# Mutating a nanobody against dynein light chain

The target is dynein light chain: MSQHSHSSSSSDEDTKETKTENKAVIKKTDMNLEMQQAAVDATYAAMEAYEKEKDVAANVKREFDKKYSPTWNCFVGKDFGCYLTHQKGTFIYFLLMGKAVLLFKAGEYAADD

The starting nanobody, numbered sequentially along its chain, is: QVQLVESGGGSVQPGESLRLSCQASGRISSLYSMAWYRQAPGKQRELVARIFSSGFELYGDSAWGRFTISRDNTRNTVYLQMTSLNVEDTAVYYCNGEKTDENGLYNRKSYWGRGTQVTVSS

Predicted starting complex, target first:
């Protein structure tokens, strides 16, 4: 039985607190522990490899599509608000290297078993 | 094989501080990171803090601003300095060690300690 969840966040205040480059914080998630850690590790690796936020997001999304099946969405930025619907257990919002990172699967109907 | 032993748990009053220690032994040179998790009665286990071999630190939201993770490589010990404790911090605190590949997605292996009780009560 599938369920949907809603989450909202504002990134501009949060990212000021993590501009110290060796610290990060998980702000919100309903992922299991393994998936949470995978999200942070994949994003850390992507930020080491890519300079542009869209390239970081693309890499993280692709790695999650491979490991946890399509279709993931990833946002990376410093100044945004969000309100979204996601599949249960697929949402994480965290701060890393002065950026807010959002990773989730969108809500689906009827086909999600 | 990695063994993790926690110490430093106990009972304190709200507003007080406590430092937890986790000593690692065995094949520890291959650990990528070490962490503290906690589990309160009736709640899911949650991340408190993680420190990577690079020195990078990751915090859960409830710990951010109040708790500090640190590592002593000469003693193979990781610490959690907890300040401004409140009743909601009451939980069993577990040490965790992880081996993982460079991408953080493959070949993950997790090791857990037995836990140490922290109780905050007025």
């Amino acid at each position: 039985m599938s369920q949907h969840s809603h989450s909202s966040s504002s990134s501009d205040e949060d990212t000021k607190e993590t501009k110290t480059e060796n610290k990060a914080v998980i702000k919100k998630t309903d992922m299991n522990l393994e998936m949470q850690q995978a999200a942070v590790d994949a994003t850390y690796a992507a930020m080491e490899a890519y300079e542009k936020e869209k390239d970081v997001a693309a890499n993280v999304k692709r790695e999650f599509d491979k490991k946890y099946s399509p279709t993931w969405n990833c946002f990376v930025g410093k100044d945004f608000g969000c309100y979204l619907t996601h599949q249960k257990g697929t949402f994480i919002y965290f701060l890393l290297m002065g950026k807010a990172v959002l990773l989730f699967k969108a809500g689906e109907y009827a086909a999600d078993d | 094989q990695v063994q993790l032993v926690e110490s430093g748990g106990g009972s304190v009053q709200p507003g007080e501080s406590l430092r937890l220690s986790c000593q690692a032994s065995g094949r520890i040179s291959s650990l990528y990171s070490m962490a503290w998790y906690r589990q309160a009665p009736g709640k899911q286990r949650e991340l408190v803090a993680r420190i990577f071999s690079s020195g990078f630190e990751l915090y859960g939201d409830s710990a951010w601003g109040r708790f500090t993770i640190s590592r002593d490589n000469t003693r193979n010990t990781v610490y959690l300095q907890m300040t401004s404790l409140n009743v909601e911090d009451t939980a069993v605190y577990y040490c965790n060690g992880e081996k993982t590949d460079e991408n953080g997605l493959y070949n993950r292996k997790s090791y857990w300690g037995r836990g140490t009780q922290v109780t905050v009560s007025s």

All structures and effects on binding described here are computed by a model, not measured.

## Candidate 1: F52G and Y59E

In the binder's CDR2 loop, Phe52 grazes the target's Gln37 and Asp41, while Tyr59 forms backbone-to-backbone hydrogen bonds with target Ala24 and Ile26. With F52G and Y59E, predicted binding is far weaker, so the starting design remains the baseline. The model finds no reliable pose. Glycine and glutamate both suit a β-strand less well than aromatic residues do, so either could loosen the pairing.

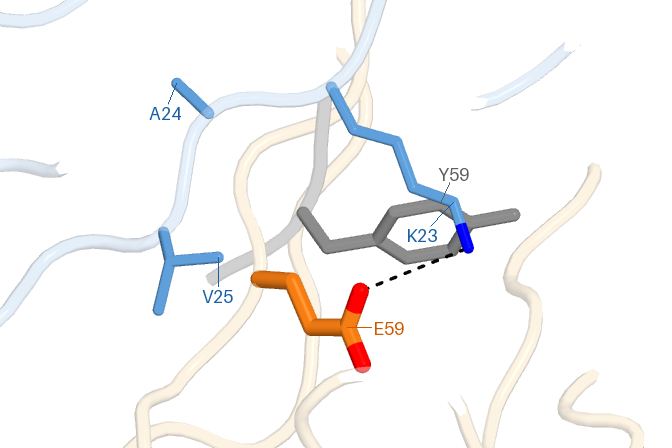
Y59E beside target Lys23, Ala24 and Val25, with the old side chain gray, the new one orange and target residues blue. The close-ups each come from a single predicted structure, whose polar contacts are dashed; only those that persist from model to model count as bonds in the text.

## Candidate 2: S53G, L58V and T100P

Of these binder residues, only Leu58 steadily touches the target, resting against its Ala24, Val25, Ile26 and Val40. The candidate is much less likely to bind, by the model, and is dropped. Its placement is uncertain. Valine may be too short for this hydrophobic patch, though the glycine or proline could also disturb a loop.

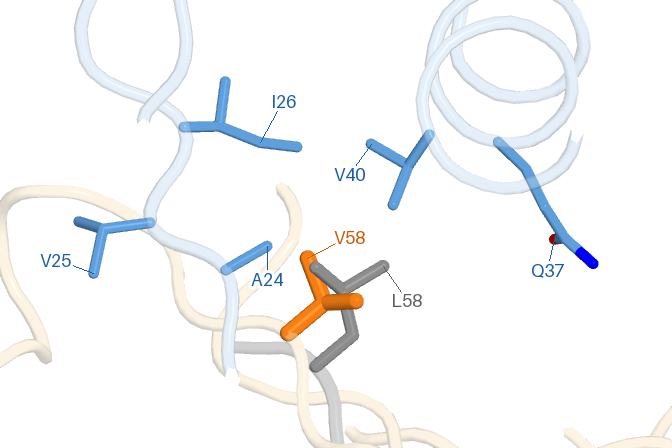
L58V with target Ala24, Val25, Ile26, Gln37 and Val40.

## Candidate 3: L105P

Leu105, in the binder's CDR3, lies against target helix residues Ala38, Ala42, Glu63 and Lys67, and its backbone hydrogen-bonds to that lysine. Proline here is predicted to impair binding severely, and the baseline stands. No dependable complex emerges. Proline has less reach than leucine and restricts the backbone, which probably spoils the loop's fit against the helices.

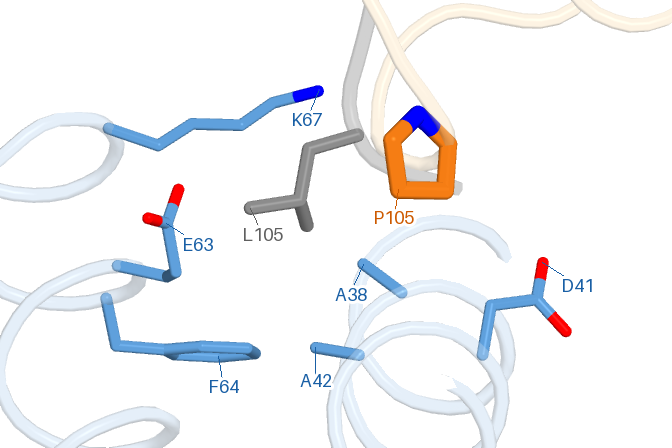
L105P overlaid on the baseline pose, with target Ala38, Asp41, Ala42, Glu63, Phe64 and Lys67.

## Candidate 4: S54L, G55K and G104A

These small binder residues only brush the target: Ser54 at its Tyr44, Gly55 at its Asn22, and Gly104 at its Ala38 and Asp41. Enlarging them together makes predicted binding much weaker, and none is kept. The model cannot place this candidate with confidence. Crowding or strain in a turn is plausible, but the responsible position is unknown.

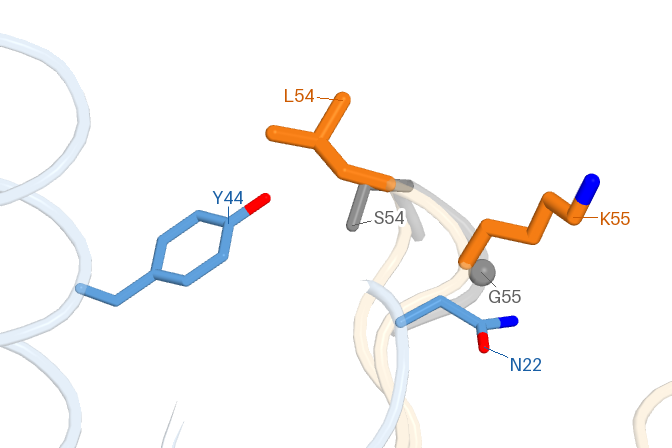
S54L and G55K overlaid on the baseline pose, near target Asn22 and Tyr44.

## Candidate 5: S54L, L58M and Y106W

The binder's Leu58 sits on the hydrophobic patch around target Ile26 and Val40. Its Ser54 skims target Tyr44, and its Tyr106 skims target Glu63, Lys66 and Lys67. The model rates this combination far less likely to bind, leaving the baseline unchanged. There is no trustworthy pose to inspect. S54L, shared with the previous candidate, is a suspect, but flexible methionine or bulky tryptophan could also fit poorly.

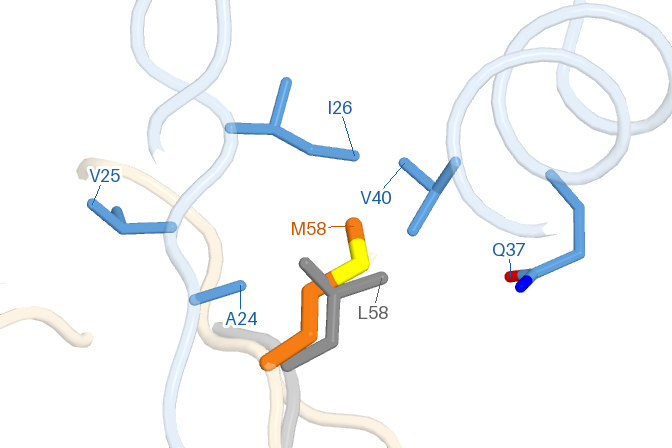
L58M overlaid on the baseline pose, with target Ala24, Val25, Ile26, Gln37 and Val40.

## Candidate 6: R50K, E102D and R108H

Binder Arg50 hydrogen-bonds to target Gln37, while binder Arg108 leans on that glutamine and forms a salt bridge with target Asp41. The binder's Glu102 has no lasting contact. These mutations are predicted to impair binding greatly and are discarded. The pose is unresolved, but lysine lacks arginine's flat hydrogen-bonding group, and histidine is shorter and mostly neutral, so the hold on this helix may suffer.

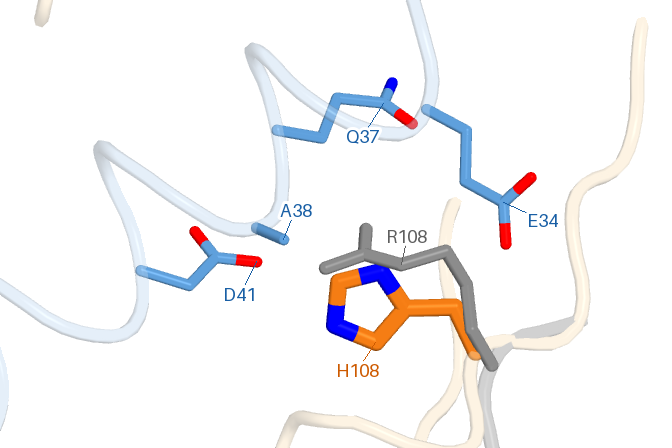
R108H with target Glu34, Gln37, Ala38 and Asp41.

## Candidate 7: E98Q and L105P

E98Q removes a negative binder charge close to target Asp41, and L105P again replaces the leucine that lies against the target's helices. Predicted binding is far weaker, so the baseline holds. No clear pose is found. Since L105P alone produces a large loss, any relief of charge repulsion is apparently too small to compensate.

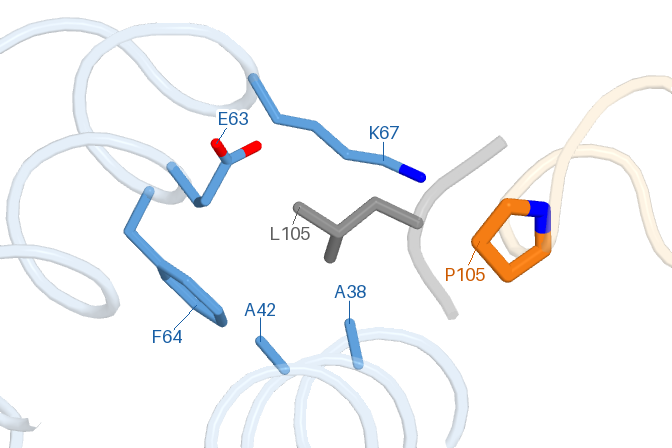
L105P overlaid on the baseline pose, beside target Ala38, Ala42, Glu63, Phe64 and Lys67.

## Candidate 8: F56S

The binder's Phe56 nestles among target Asn22, Lys23, Ala24, Tyr44 and Leu96. With serine in its place, the nanobody is much less likely to bind, by the model, and the mutation is set aside. The complex has no well-defined arrangement. A small polar side chain probably leaves bare the nonpolar surface that the ring covers.

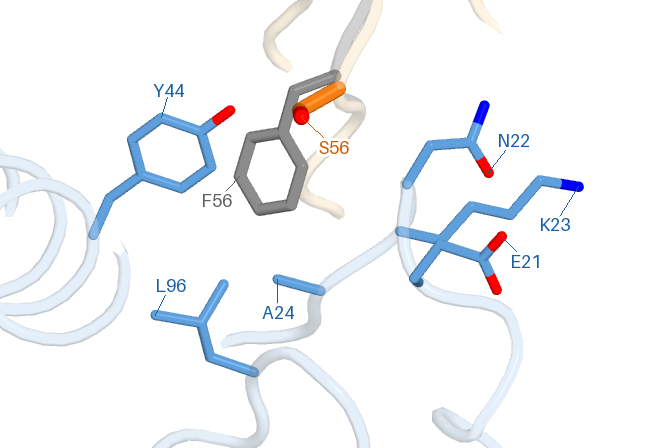
F56S overlaid on the baseline pose, with target Glu21, Asn22, Lys23, Ala24, Tyr44 and Leu96.

## Candidate 9: F52H, S54P and Y59K

Binder Phe52 lightly touches target Gln37 and Asp41, binder Ser54 grazes target Tyr44, and binder Tyr59 pairs with the target's strand through its backbone. Together the mutations weaken predicted binding sharply, and none carries forward. Without a reliable pose, contacts cannot explain the loss. Proline might distort the CDR2 turn, or Lys59 might be repelled by target Lys23.

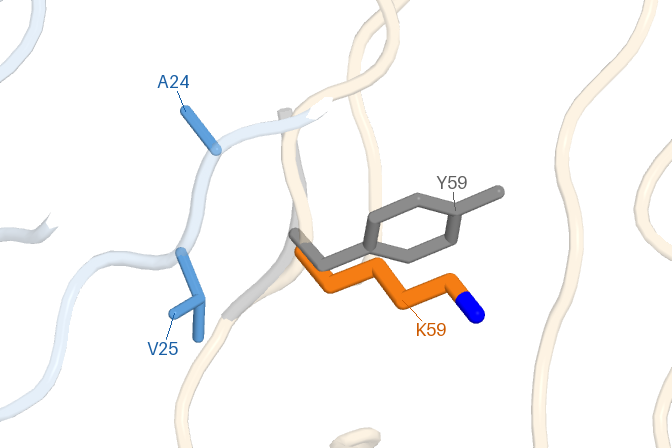
Y59K overlaid on the baseline pose, next to target Ala24 and Val25.

## Candidate 10: F56L

Leucine replaces the binder's Phe56, whose ring meets target Asn22, Lys23, Ala24, Tyr44 and Leu96. The mutation is predicted to improve binding, and this candidate becomes the baseline. Leu56 keeps all those partners except Ala24, and binder Ser54 now settles against target Tyr44. Set beside F56S, this suggests that the site needs hydrophobic bulk but not an aromatic ring. The smaller leucine may let the neighboring turn sit closer.

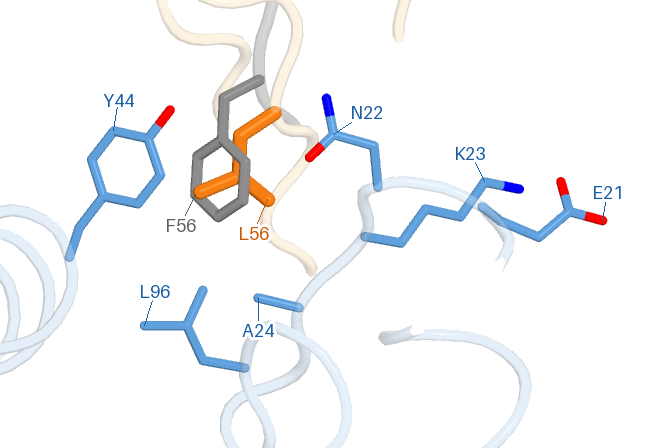
F56L among target Glu21, Asn22, Lys23, Ala24, Tyr44 and Leu96.

## Candidate 11: Y32R and Y59N

In the new baseline, Tyr32 of CDR1 rests on target Asp41, and binder Tyr59 still bonds to the backbone of target Ala24 and Ile26. Replacing both makes binding far less likely, by the model, so both tyrosines stay. The binder's position is uncertain. Asparagine is a poor strand former and may undermine the pairing, though the arginine's effect cannot be separated out.

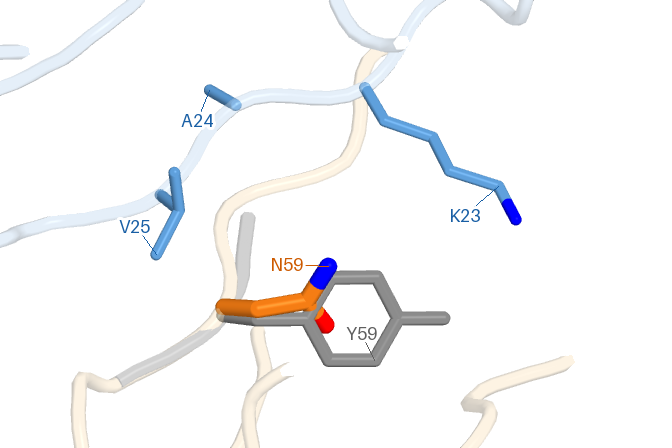
Y59N overlaid on the baseline pose, with target Lys23, Ala24 and Val25.

## Candidate 12: Y59W and E98S

This candidate changes the binder's strand-pairing Tyr59 and its Glu98, which only just reaches target Gln37. Predicted binding is much weaker, and the baseline is retained. The model offers no convincing pose. Tryptophan is comfortable in strands, so if it is responsible, its size is the likelier cause. Losing Glu98 might instead unsettle CDR3.

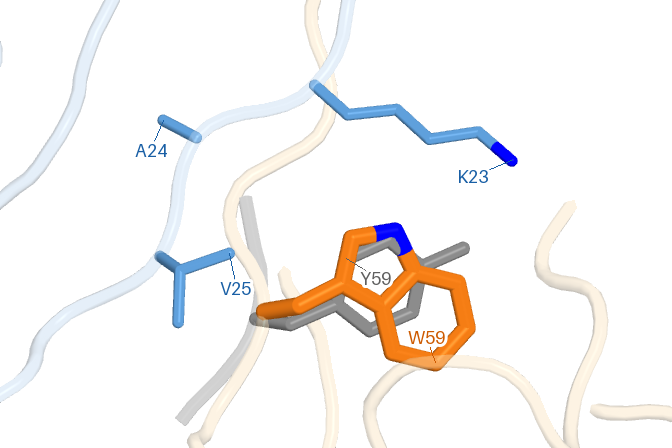
Y59W near target Lys23, Ala24 and Val25.

## Candidate 13: L58K and Y59E

Charged residues replace binder Leu58, which covers target Ala24, Val25, Ile26 and Val40, and binder Tyr59, which pairs with the same strand. The mutations are predicted to impair binding heavily and are not kept. No pose can be trusted, but burying lysine in a nonpolar patch would be costly, and glutamate may weaken the strand.

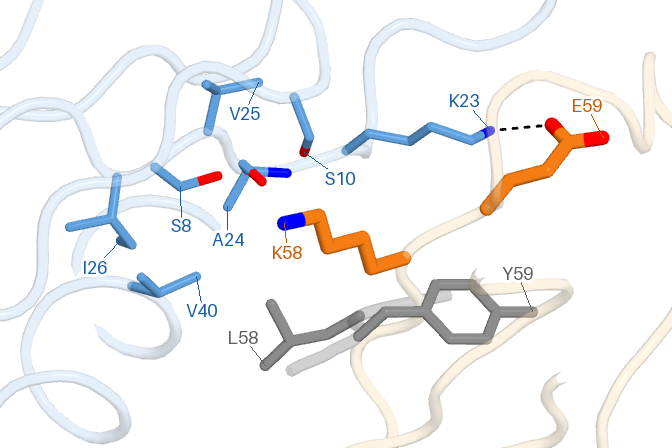
L58K and Y59E with target Ser8, Ser10, Lys23, Ala24, Val25, Ile26 and Val40.

## Candidate 14: F52Y and Y106F

Binder Phe52, in glancing contact with target Val40 and Asp41, gains a hydroxyl. Binder Tyr106, with no steady contact in this baseline, loses one. Predicted binding is far stronger, and both mutations join F56L in the baseline.

Tyr52 hydrogen-bonds to target Asp41, while Phe106 has no steady partner here. Binder Leu105 gives up its contact with target Ala38 and its backbone bond to target Lys67. A hydroxyl donating to a carboxylate is an appealing explanation for the gain, but neither mutation is tested alone.

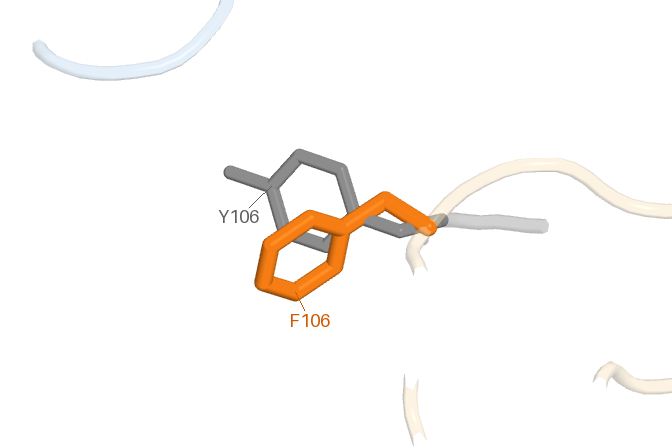
Y106F, with no target residue close enough to be drawn.

## Candidate 15: G104S and N107P

Neither Gly104 nor Asn107 in the binder's CDR3 holds a steady target contact in this baseline. Predicted binding is essentially unchanged, and the pair is not adopted. Ser104 and Pro107 also stay clear of the target, which may be why they are tolerated.

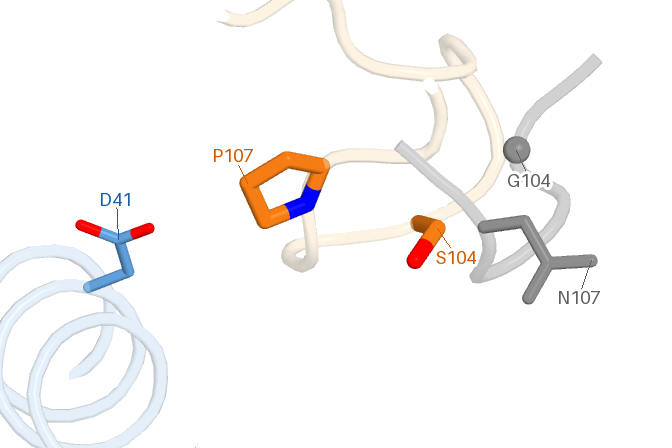
N107P and G104S near target Asp41, with the baseline overlaid on the candidate's pose.

## Candidate 16: Y32F, S33D and Y52N

The target's Asp41 accepts a hydrogen bond from binder Tyr52 and is grazed by binder Tyr32, whose neighbor Ser33 has no regular contact. By the model, this candidate is far less likely to bind, and the baseline stays.

Phe32 and Asp33 make no steady contact, and Asn52 merely brushes target Tyr44. Binder Arg50 trades its hydrogen bond to target Gln37 for a salt bridge with Asp41. The binder's Gly55 gains a backbone bond to target Asn22, while its Ser54 loses a hydrogen bond to Tyr44. Asparagine is probably too short to stand in for tyrosine, and Asp33 may add repulsion toward the acidic helix.

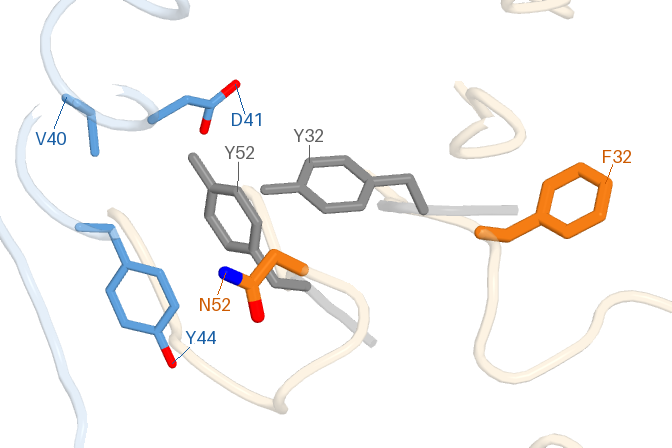
Y52N and Y32F with target Val40, Asp41 and Tyr44.

## Candidate 17: Y32K, G55N and Y59F

Binder Tyr32 and Gly55 lightly touch target Asp41 and Asn22, respectively. Binder Tyr59 leans on target Lys23 and pairs with the backbone of target Ala24 and Ile26. The candidate is more likely to bind, by the model, and all three mutations enter the baseline.

Phe59 preserves the tyrosine's contacts, so the hydroxyl seems dispensable. Asn55 forms a backbone hydrogen bond with target Asn22, and binder Leu105 gains packing against target Asp41 and Ala42. Lys32 has no steady contact, though its charge may complement the acidic helix. Any of these could contribute.

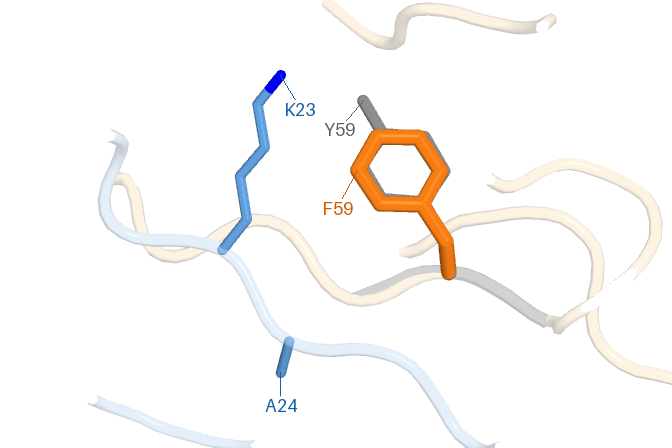
Y59F beside target Lys23 and Ala24.

## Candidate 18: R50N, L56T and L105M

Binder Arg50 hydrogen-bonds to target Gln37. Binder Leu56 contacts target Asn22, Lys23, Tyr44 and Leu96, and binder Leu105 lies on target Asp41, Ala42 and Ala45. The mutations are predicted to impair binding greatly and are rejected.

Asn50 only skims Asp41, Thr56 keeps only Tyr44, to which it hydrogen-bonds, and Met105 keeps only Ala42. Binder Tyr52, Asn55 and Trp64 lose hydrogen bonds to target Gln37, Asn22 and Asp14, respectively. Binder Phe106 gains a backbone bond to target Lys67 and binder Trp112 meets target Leu33, but these gains apparently cannot offset such widespread losses.

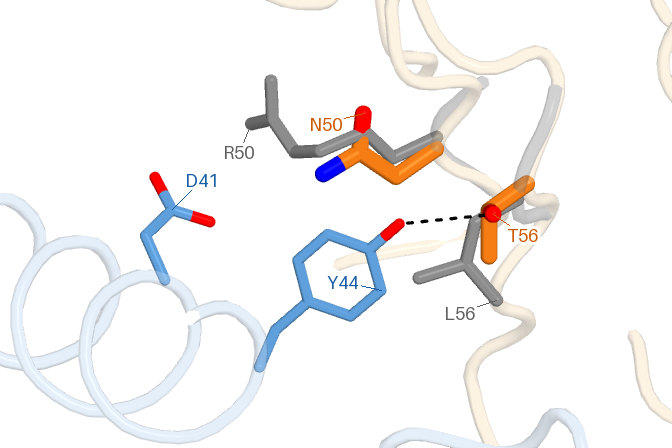
L56T and R50N near target Asp41 and Tyr44, with the baseline overlaid on the candidate's pose.

## The design with Y32K, F52Y, G55N, F56L, Y59F and Y106F

Candidate 17 is the best overall, with a confidently modelled interface and far stronger predicted binding than the starting nanobody.

Its sequence is: QVQLVESGGGSVQPGESLRLSCQASGRISSLKSMAWYRQAPGKQRELVARIYSSNLELFGDSAWGRFTISRDNTRNTVYLQMTSLNVEDTAVYYCNGEKTDENGLFNRKSYWGRGTQVTVSS

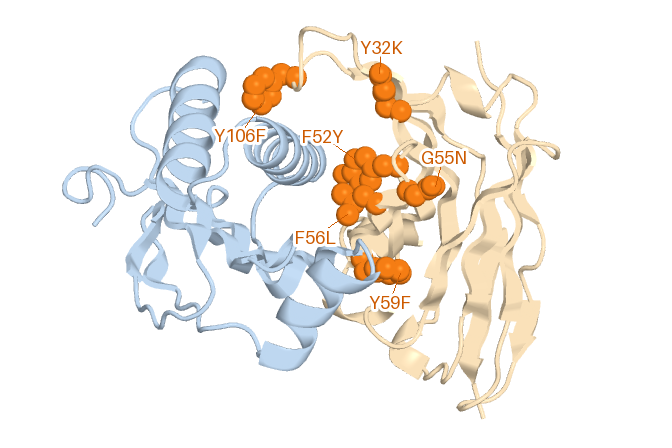
The whole complex, with the target pale blue, the binder pale orange and side chains that differ from the start as orange spheres.

The predictions favor a binder that pairs with the target's strand: binder Glu57, Phe59 and Asp61 together bond to the backbone of target Asn22, Ala24 and Ile26. Phenylalanine or tyrosine suits binder position 59, and leucine suits the hydrophobic sites at 56 and 58. The framework helps too, with Asp61 forming a salt bridge to target Lys27, Trp64 covering target Asp14, Glu17, Thr18, Lys23 and Val25, and Tyr37 and Arg45 meeting target Leu33.

Along the helices, the model favors polar side chains with enough reach: binder Arg50 for target Gln37, and binder Tyr52 and Arg108 for target Gln37 and Asp41. The binder's smaller Ser54 and Asn55 bond to target Tyr44 and Asn22. Its Leu105 and Phe106 supply nonpolar packing. Although Phe106 has no steady contact when introduced, in the final complex it lies against target Ala38, Glu63, Phe64, Lys67 and Tyr68.

The clearest things to avoid are serine at binder position 56 and proline at 105, each tested alone. The predictions also disfavor candidates that replace Arg50, Leu58 or Arg108, shrink position 52, put leucine or proline at 54, or put a charge, asparagine or tryptophan at 59, though these warnings rest on combined mutations.